Q: The target is an FMN-dependent NADH:quinone oxidoreductase from Bacteroidota.

Target sequence: MGKLLIINASARKERSLSRHLTEVFVKNWKEKYPDDRITYRDVGQDNIPHVTEKWIAAAFTPAELRGAEDKETLKLSNQLVAELKDADVIVLGTPMYNWSVPSALKAYIDQVLRVNETVLVDKNNPENPYKGLLDDKKVYLLMVRGNAGYDPGEFYEHMDFQTNYLKTVFSIMGVEHIEHVSLNGVDFGEKKLEVAGEQIKNLICQEEIVA

Starting minibinder: SEKRAELDRLFEEYKALRREVFGGGDAEAAERDIERASGMLFLLIQMDIDLAIFVARRHVRLMKEKKRQ

A: All structures and binding changes described here are computed predictions, not experimental observations.

Q: The first step is R36L+M40K in the binder. What does it do?

A: In helix 2, R36 rests against target N116, and M40 nestles among target F60, T61, P62 and V115. The pair is predicted to be damaging, with no reliable bound arrangement. Lysine may bring a charge into a largely nonpolar site, though neither substitution is tested alone.

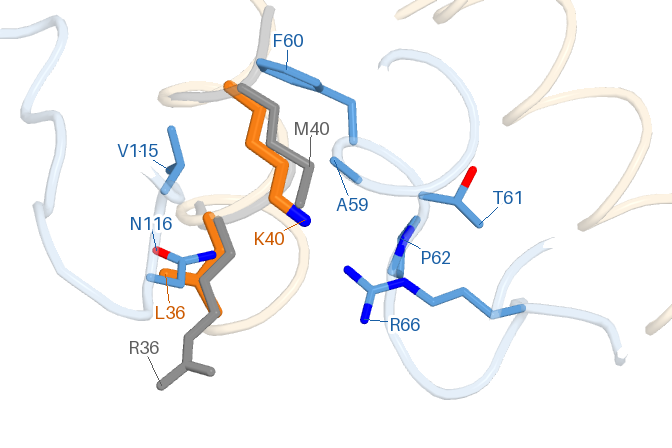
Binder R36L+M40K near target F60, V115 and N116, with old side chains gray, new ones orange and target residues blue. These views use one predicted model apiece and draw its polar contacts as dashes; the text goes by what most predictions agree on, which may be fewer bonds.

Q: What about F42M+L44F?

A: Binder F42 lies against target V121, K123 and P129, while L44 meets target F60. This design is expected to be a much weaker binder, and its placement is uncertain. Methionine may cover less surface than the ring it replaces, or the new phenylalanine may crowd F60.

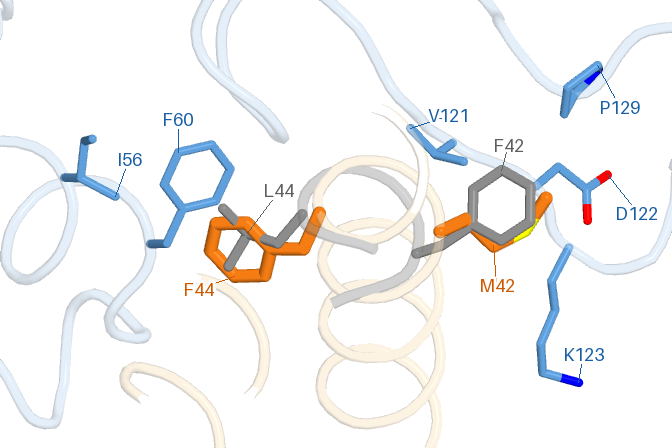
Binder F42M+L44F with target F60, V121, K123 and P129.

Q: And R58H+H59F, on helix 3?

A: Binder R58 forms a salt bridge with target D70 and hydrogen bonds with T61 and the A57 backbone. Binder H59 bonds to the target's F60 backbone and touches P62. The result is inferior by the score. H58 touches A57 and hydrogen-bonds to D70, while F59 contacts target F60, T61, P62 and L65. The added packing probably cannot repay the lost polar links, which include binder R18's salt bridge to target E64.

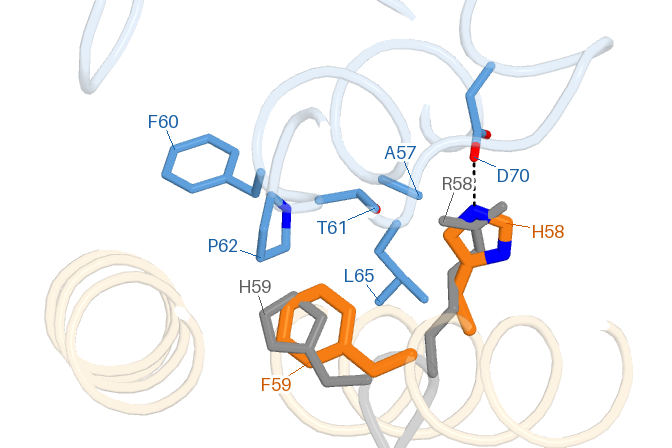
Binder R58H+H59F with target A57, F60, T61 and D70.

Q: How does R18H+M40F fare?

A: Binder R18, on helix 1, pairs with target E64, and M40 sits by target F60, T61, P62 and V115. The change is predicted to be tolerated, about level with the baseline, and is not kept. H18 hydrogen-bonds to E64 and F40 retains methionine's partners, suggesting that another large nonpolar residue can serve there.

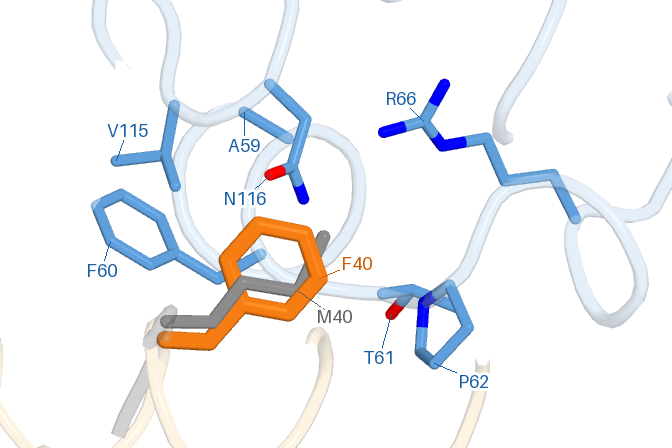
Binder M40F among target F60, T61, P62 and V115.

Q: What happens with M40V+L44M?

A: Both original binder residues lean on target F60, with M40 also reaching the neighboring loops. The substitutions are predicted to diminish binding, and no dependable complex emerges. Short, branched valine may not span the site, or flexible methionine may fit less snugly than leucine.

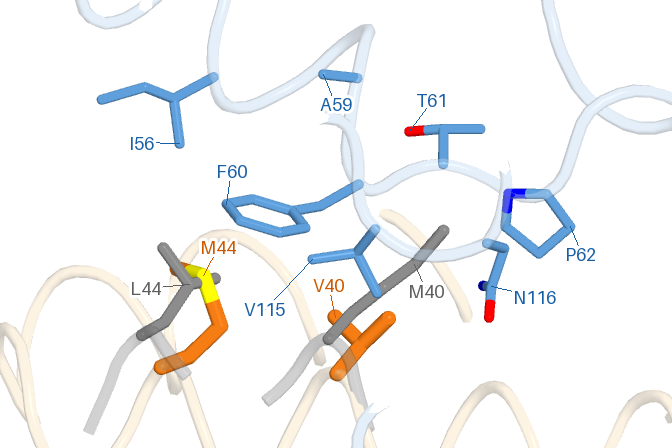
Binder M40V+L44M with target I56, F60, P62 and V115.

Q: And R18Y+R58I?

A: These binder arginines make salt bridges to target E64 and D70, respectively. The design is far inferior by the score. Its contacts cannot be assigned, but neither replacement is charged, and isoleucine cannot reproduce R58's side-chain hydrogen bonds, a plausible cost.

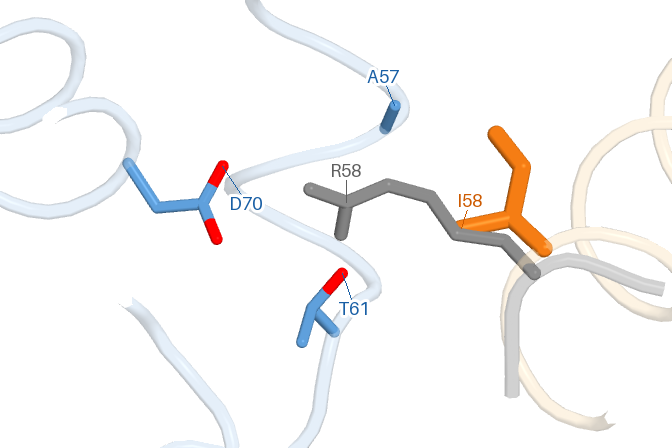
Binder R58I beside target A57, T61 and D70.

Q: What does Y14A+G39K do?

A: Binder Y14 only grazes target P62 and L65, as G39 does target V121. The pair is predicted to be severely damaging, leaving no trustworthy placement. Those faint contacts do not explain the drop. Perhaps lysine lacks room, or the tyrosine supports the binder's fold.

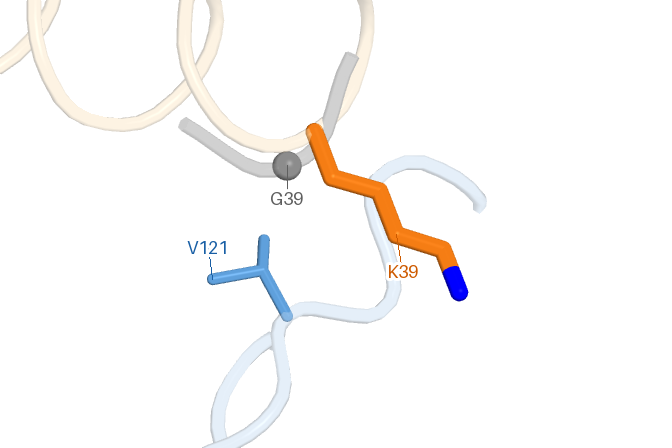
Binder G39K beside target V121.

Q: How about F42W+L62S?

A: Binder F42 contacts target V121, K123 and P129, and L62 on helix 3 meets target L65. A weaker binder is expected, with unresolved geometry. Tryptophan could be too bulky for its site, while small, polar serine could forfeit the contact between leucines.

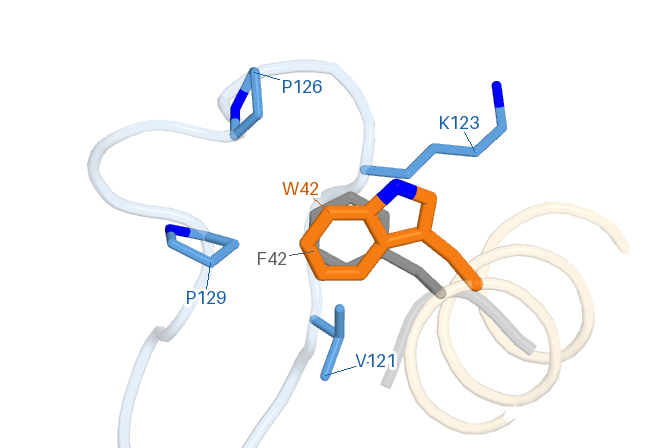
Binder F42W with target V121, K123 and P129.

Q: And Y14V+R36S?

A: Binder Y14 skims target P62 and L65, and R36 lies along target N116. This step is predicted to diminish binding. The new contacts are uncertain, but shortening both side chains may remove support from the interface or the fold.

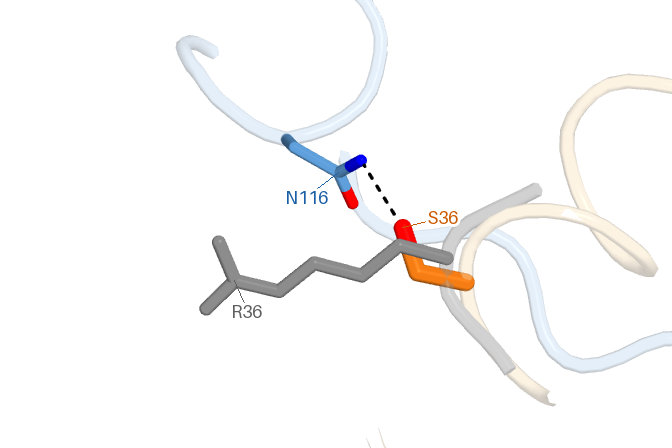
Binder R36S beside target N116.

Q: What comes of R18A+L62V?

A: Binder R18 pairs with target E64, and L62 touches target L65. The variant is inferior by the score and cannot be placed with confidence. Alanine offers E64 no polar partner and valine has less reach, so either could contribute.

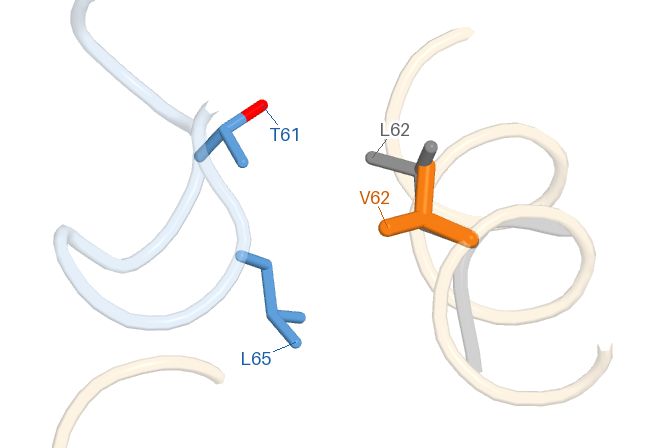
Binder L62V near target T61 and L65.

Q: What about L43R+L62F?

A: The two binder leucines rest on target F60 and L65, respectively. Replacing them is predicted to diminish binding sharply, and no credible arrangement is found. Burying arginine's charge among nonpolar residues is a likely penalty, although the larger residue at 62 may also matter.

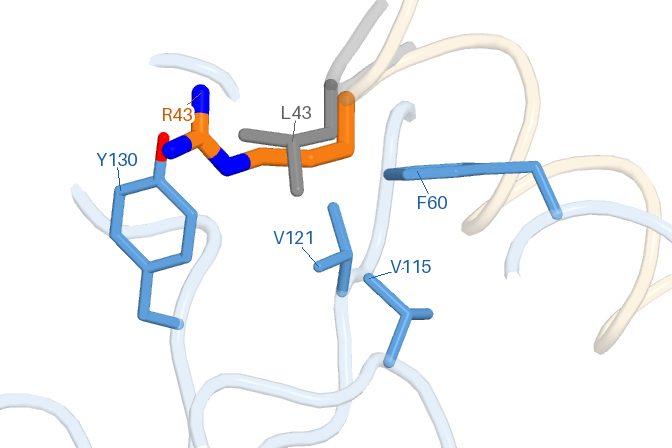
Binder L43R with target F60, V115, V121 and Y130.

Q: And R18Y+L43Y?

A: The baseline is still the starting binder, where R18 pairs with target E64 and L43 contacts target F60. This step is predicted to be highly advantageous and becomes the baseline. Y18 hydrogen-bonds to E64, while Y43 spreads across target F60, V115, V121 and Y130. Binder R36 also gains a backbone hydrogen bond with target N116. The ring at 43 probably fills a hydrophobic patch that leucine only partly covers, but the two substitutions share the credit.

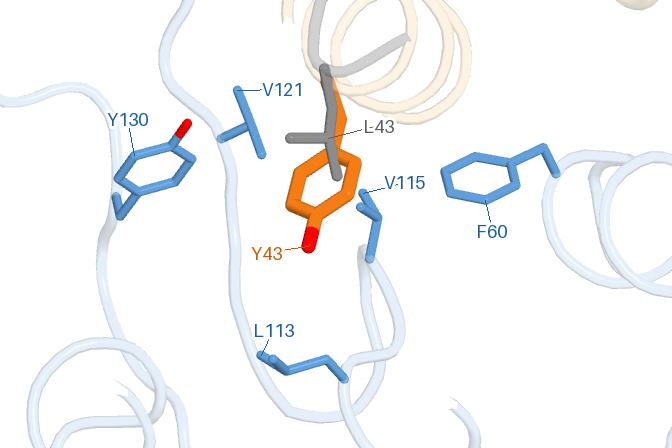
Binder L43Y with target F60, V115, V121 and Y130.

Q: What does D33R+H59L do to that baseline?

A: Binder D33 sits near the similarly charged target E64, and H59 bonds to the target's F60 backbone and touches P62. The pair is predicted to boost binding, so both join the baseline. R33 scarcely reaches E64, and L59 settles against target T61 and P62. Binder Y14 and F22 now press on target L65, while binder L62 loses that contact. Relief of charge repulsion and rearranged packing may together outweigh the lost hydrogen bond.

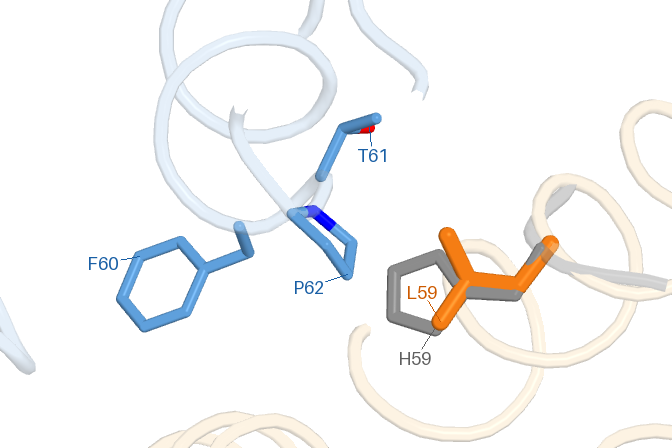
Binder H59L beside target F60, T61 and P62.

Q: How does G39W+V55F compare?

A: Binder G39 lightly brushes target V115 and V121, and V55 contacts target F60. The result is expected to be a far weaker binder than the baseline. W39 meets target L120 and V121 and hydrogen-bonds to the V121 backbone. F55 trades F60 for target I56 and A57, while binder F54 loses its hold on target E53 and A57. The extra bulk may unseat the helices despite the new contacts.

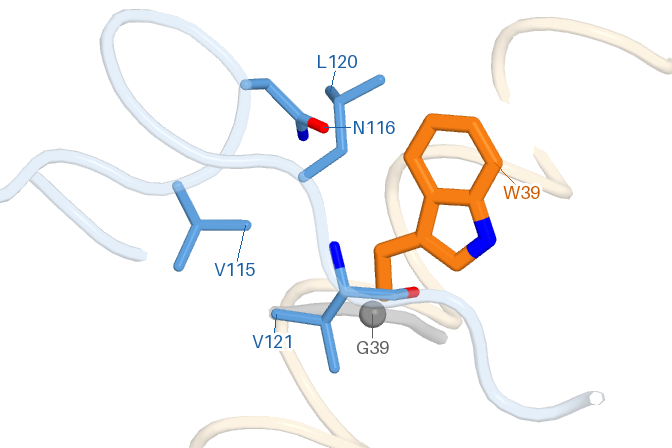
Binder G39W with target V115, L120 and V121.

Q: And R33N+M40K?

A: Binder R33 hardly engages target E64, whereas M40 contacts target F60, T61, P62 and V115. This is predicted to be damaging. N33 stays marginal. K40 keeps F60 and V115 and hydrogen-bonds to the target backbone at A59 and T61, but approaches positively charged target R66. Repulsion and the cost of burying a charge would fit both steps containing M40K.

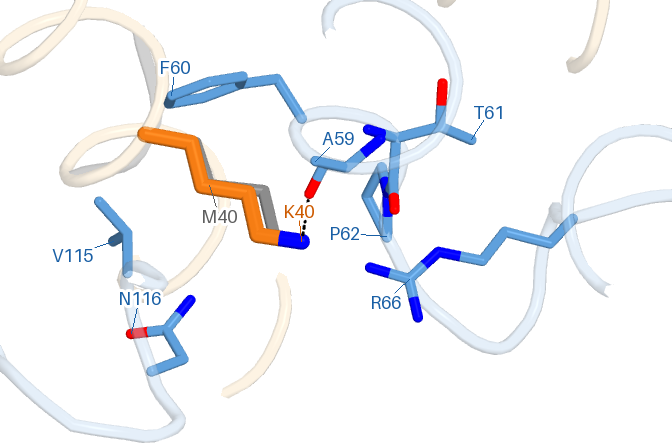
Binder M40K with target A59, F60, T61 and R66.

Q: What happens with R36S+F54V?

A: Binder R36 has packing and a backbone hydrogen bond with target N116, and F54 covers target E53 and A57. By the score, the variant is inferior. S36 hydrogen-bonds to N116, but V54 only just reaches E53. Lost surface coverage is a likely cause, even though binder L51 picks up contact with E53.

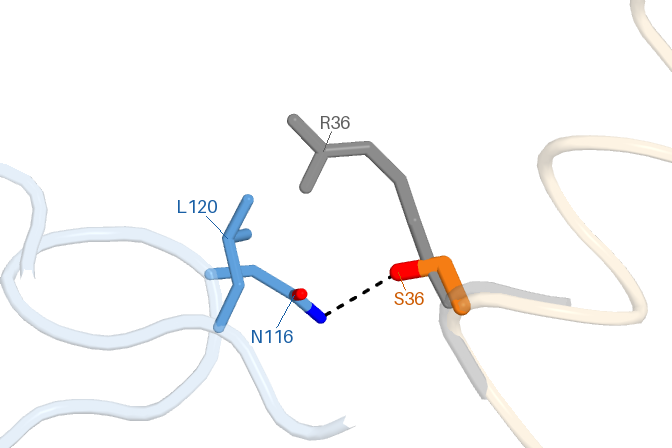
Binder R36S near target N116 and L120.

Q: And R36S+V55I?

A: Binder R36 again starts against target N116, and V55 against target F60. The combination is predicted to diminish binding, so the baseline stands. S36 hydrogen-bonds to N116 and I55 contacts target I56, A57 and F60, while binder F54 loses A57. Every step replacing R36 falls short, suggesting that its long side chain is useful, though none isolates it.

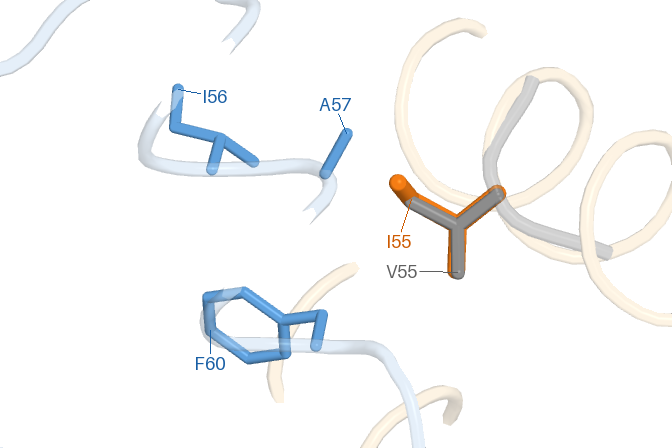
Binder V55I beside target I56, A57 and F60.

Q: Which design comes out best overall?

A: The one carrying R18Y+D33R+L43Y+H59L. It has a confidently modelled interface and is expected to be a much stronger binder than the start.

Final sequence: SEKRAELDRLFEEYKALYREVFGGGDAEAAERRIERASGMLFYLIQMDIDLAIFVARRLVRLMKEKKRQ

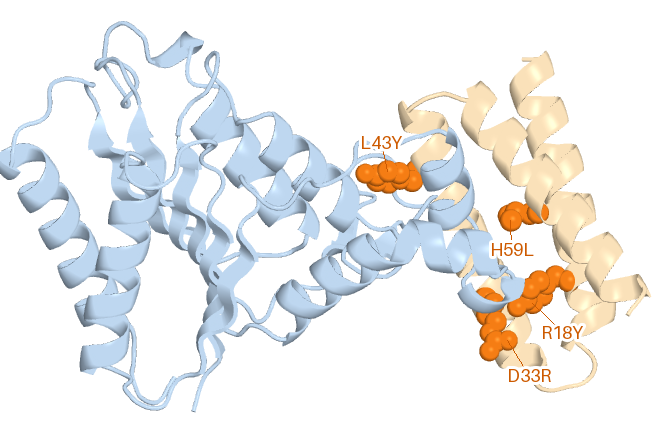
The final complex, with the target pale blue, the binder pale orange and side chains that differ from the start as orange spheres.

Q: What does this target want from a binder?

A: The predictions favor broad nonpolar coverage of target F60, V115, V121 and Y130. On binder helix 2, that means tyrosine at 43, methionine or possibly phenylalanine at 40, and retaining F42 and L44. On helix 3, they favor F54, compact V55 and leucine at 59, with R58 supplying polar links to target A57, T61 and D70. Near target E64, they favor a hydrogen-bonding residue at binder position 18 and no negative charge at 33.

Because the substitutions come in pairs, these preferences are inferences. With that caution, the predictions favor avoiding positive charge at binder positions 40 and 43, large replacements for G39, and shorter side chains at 36, 54 and 58.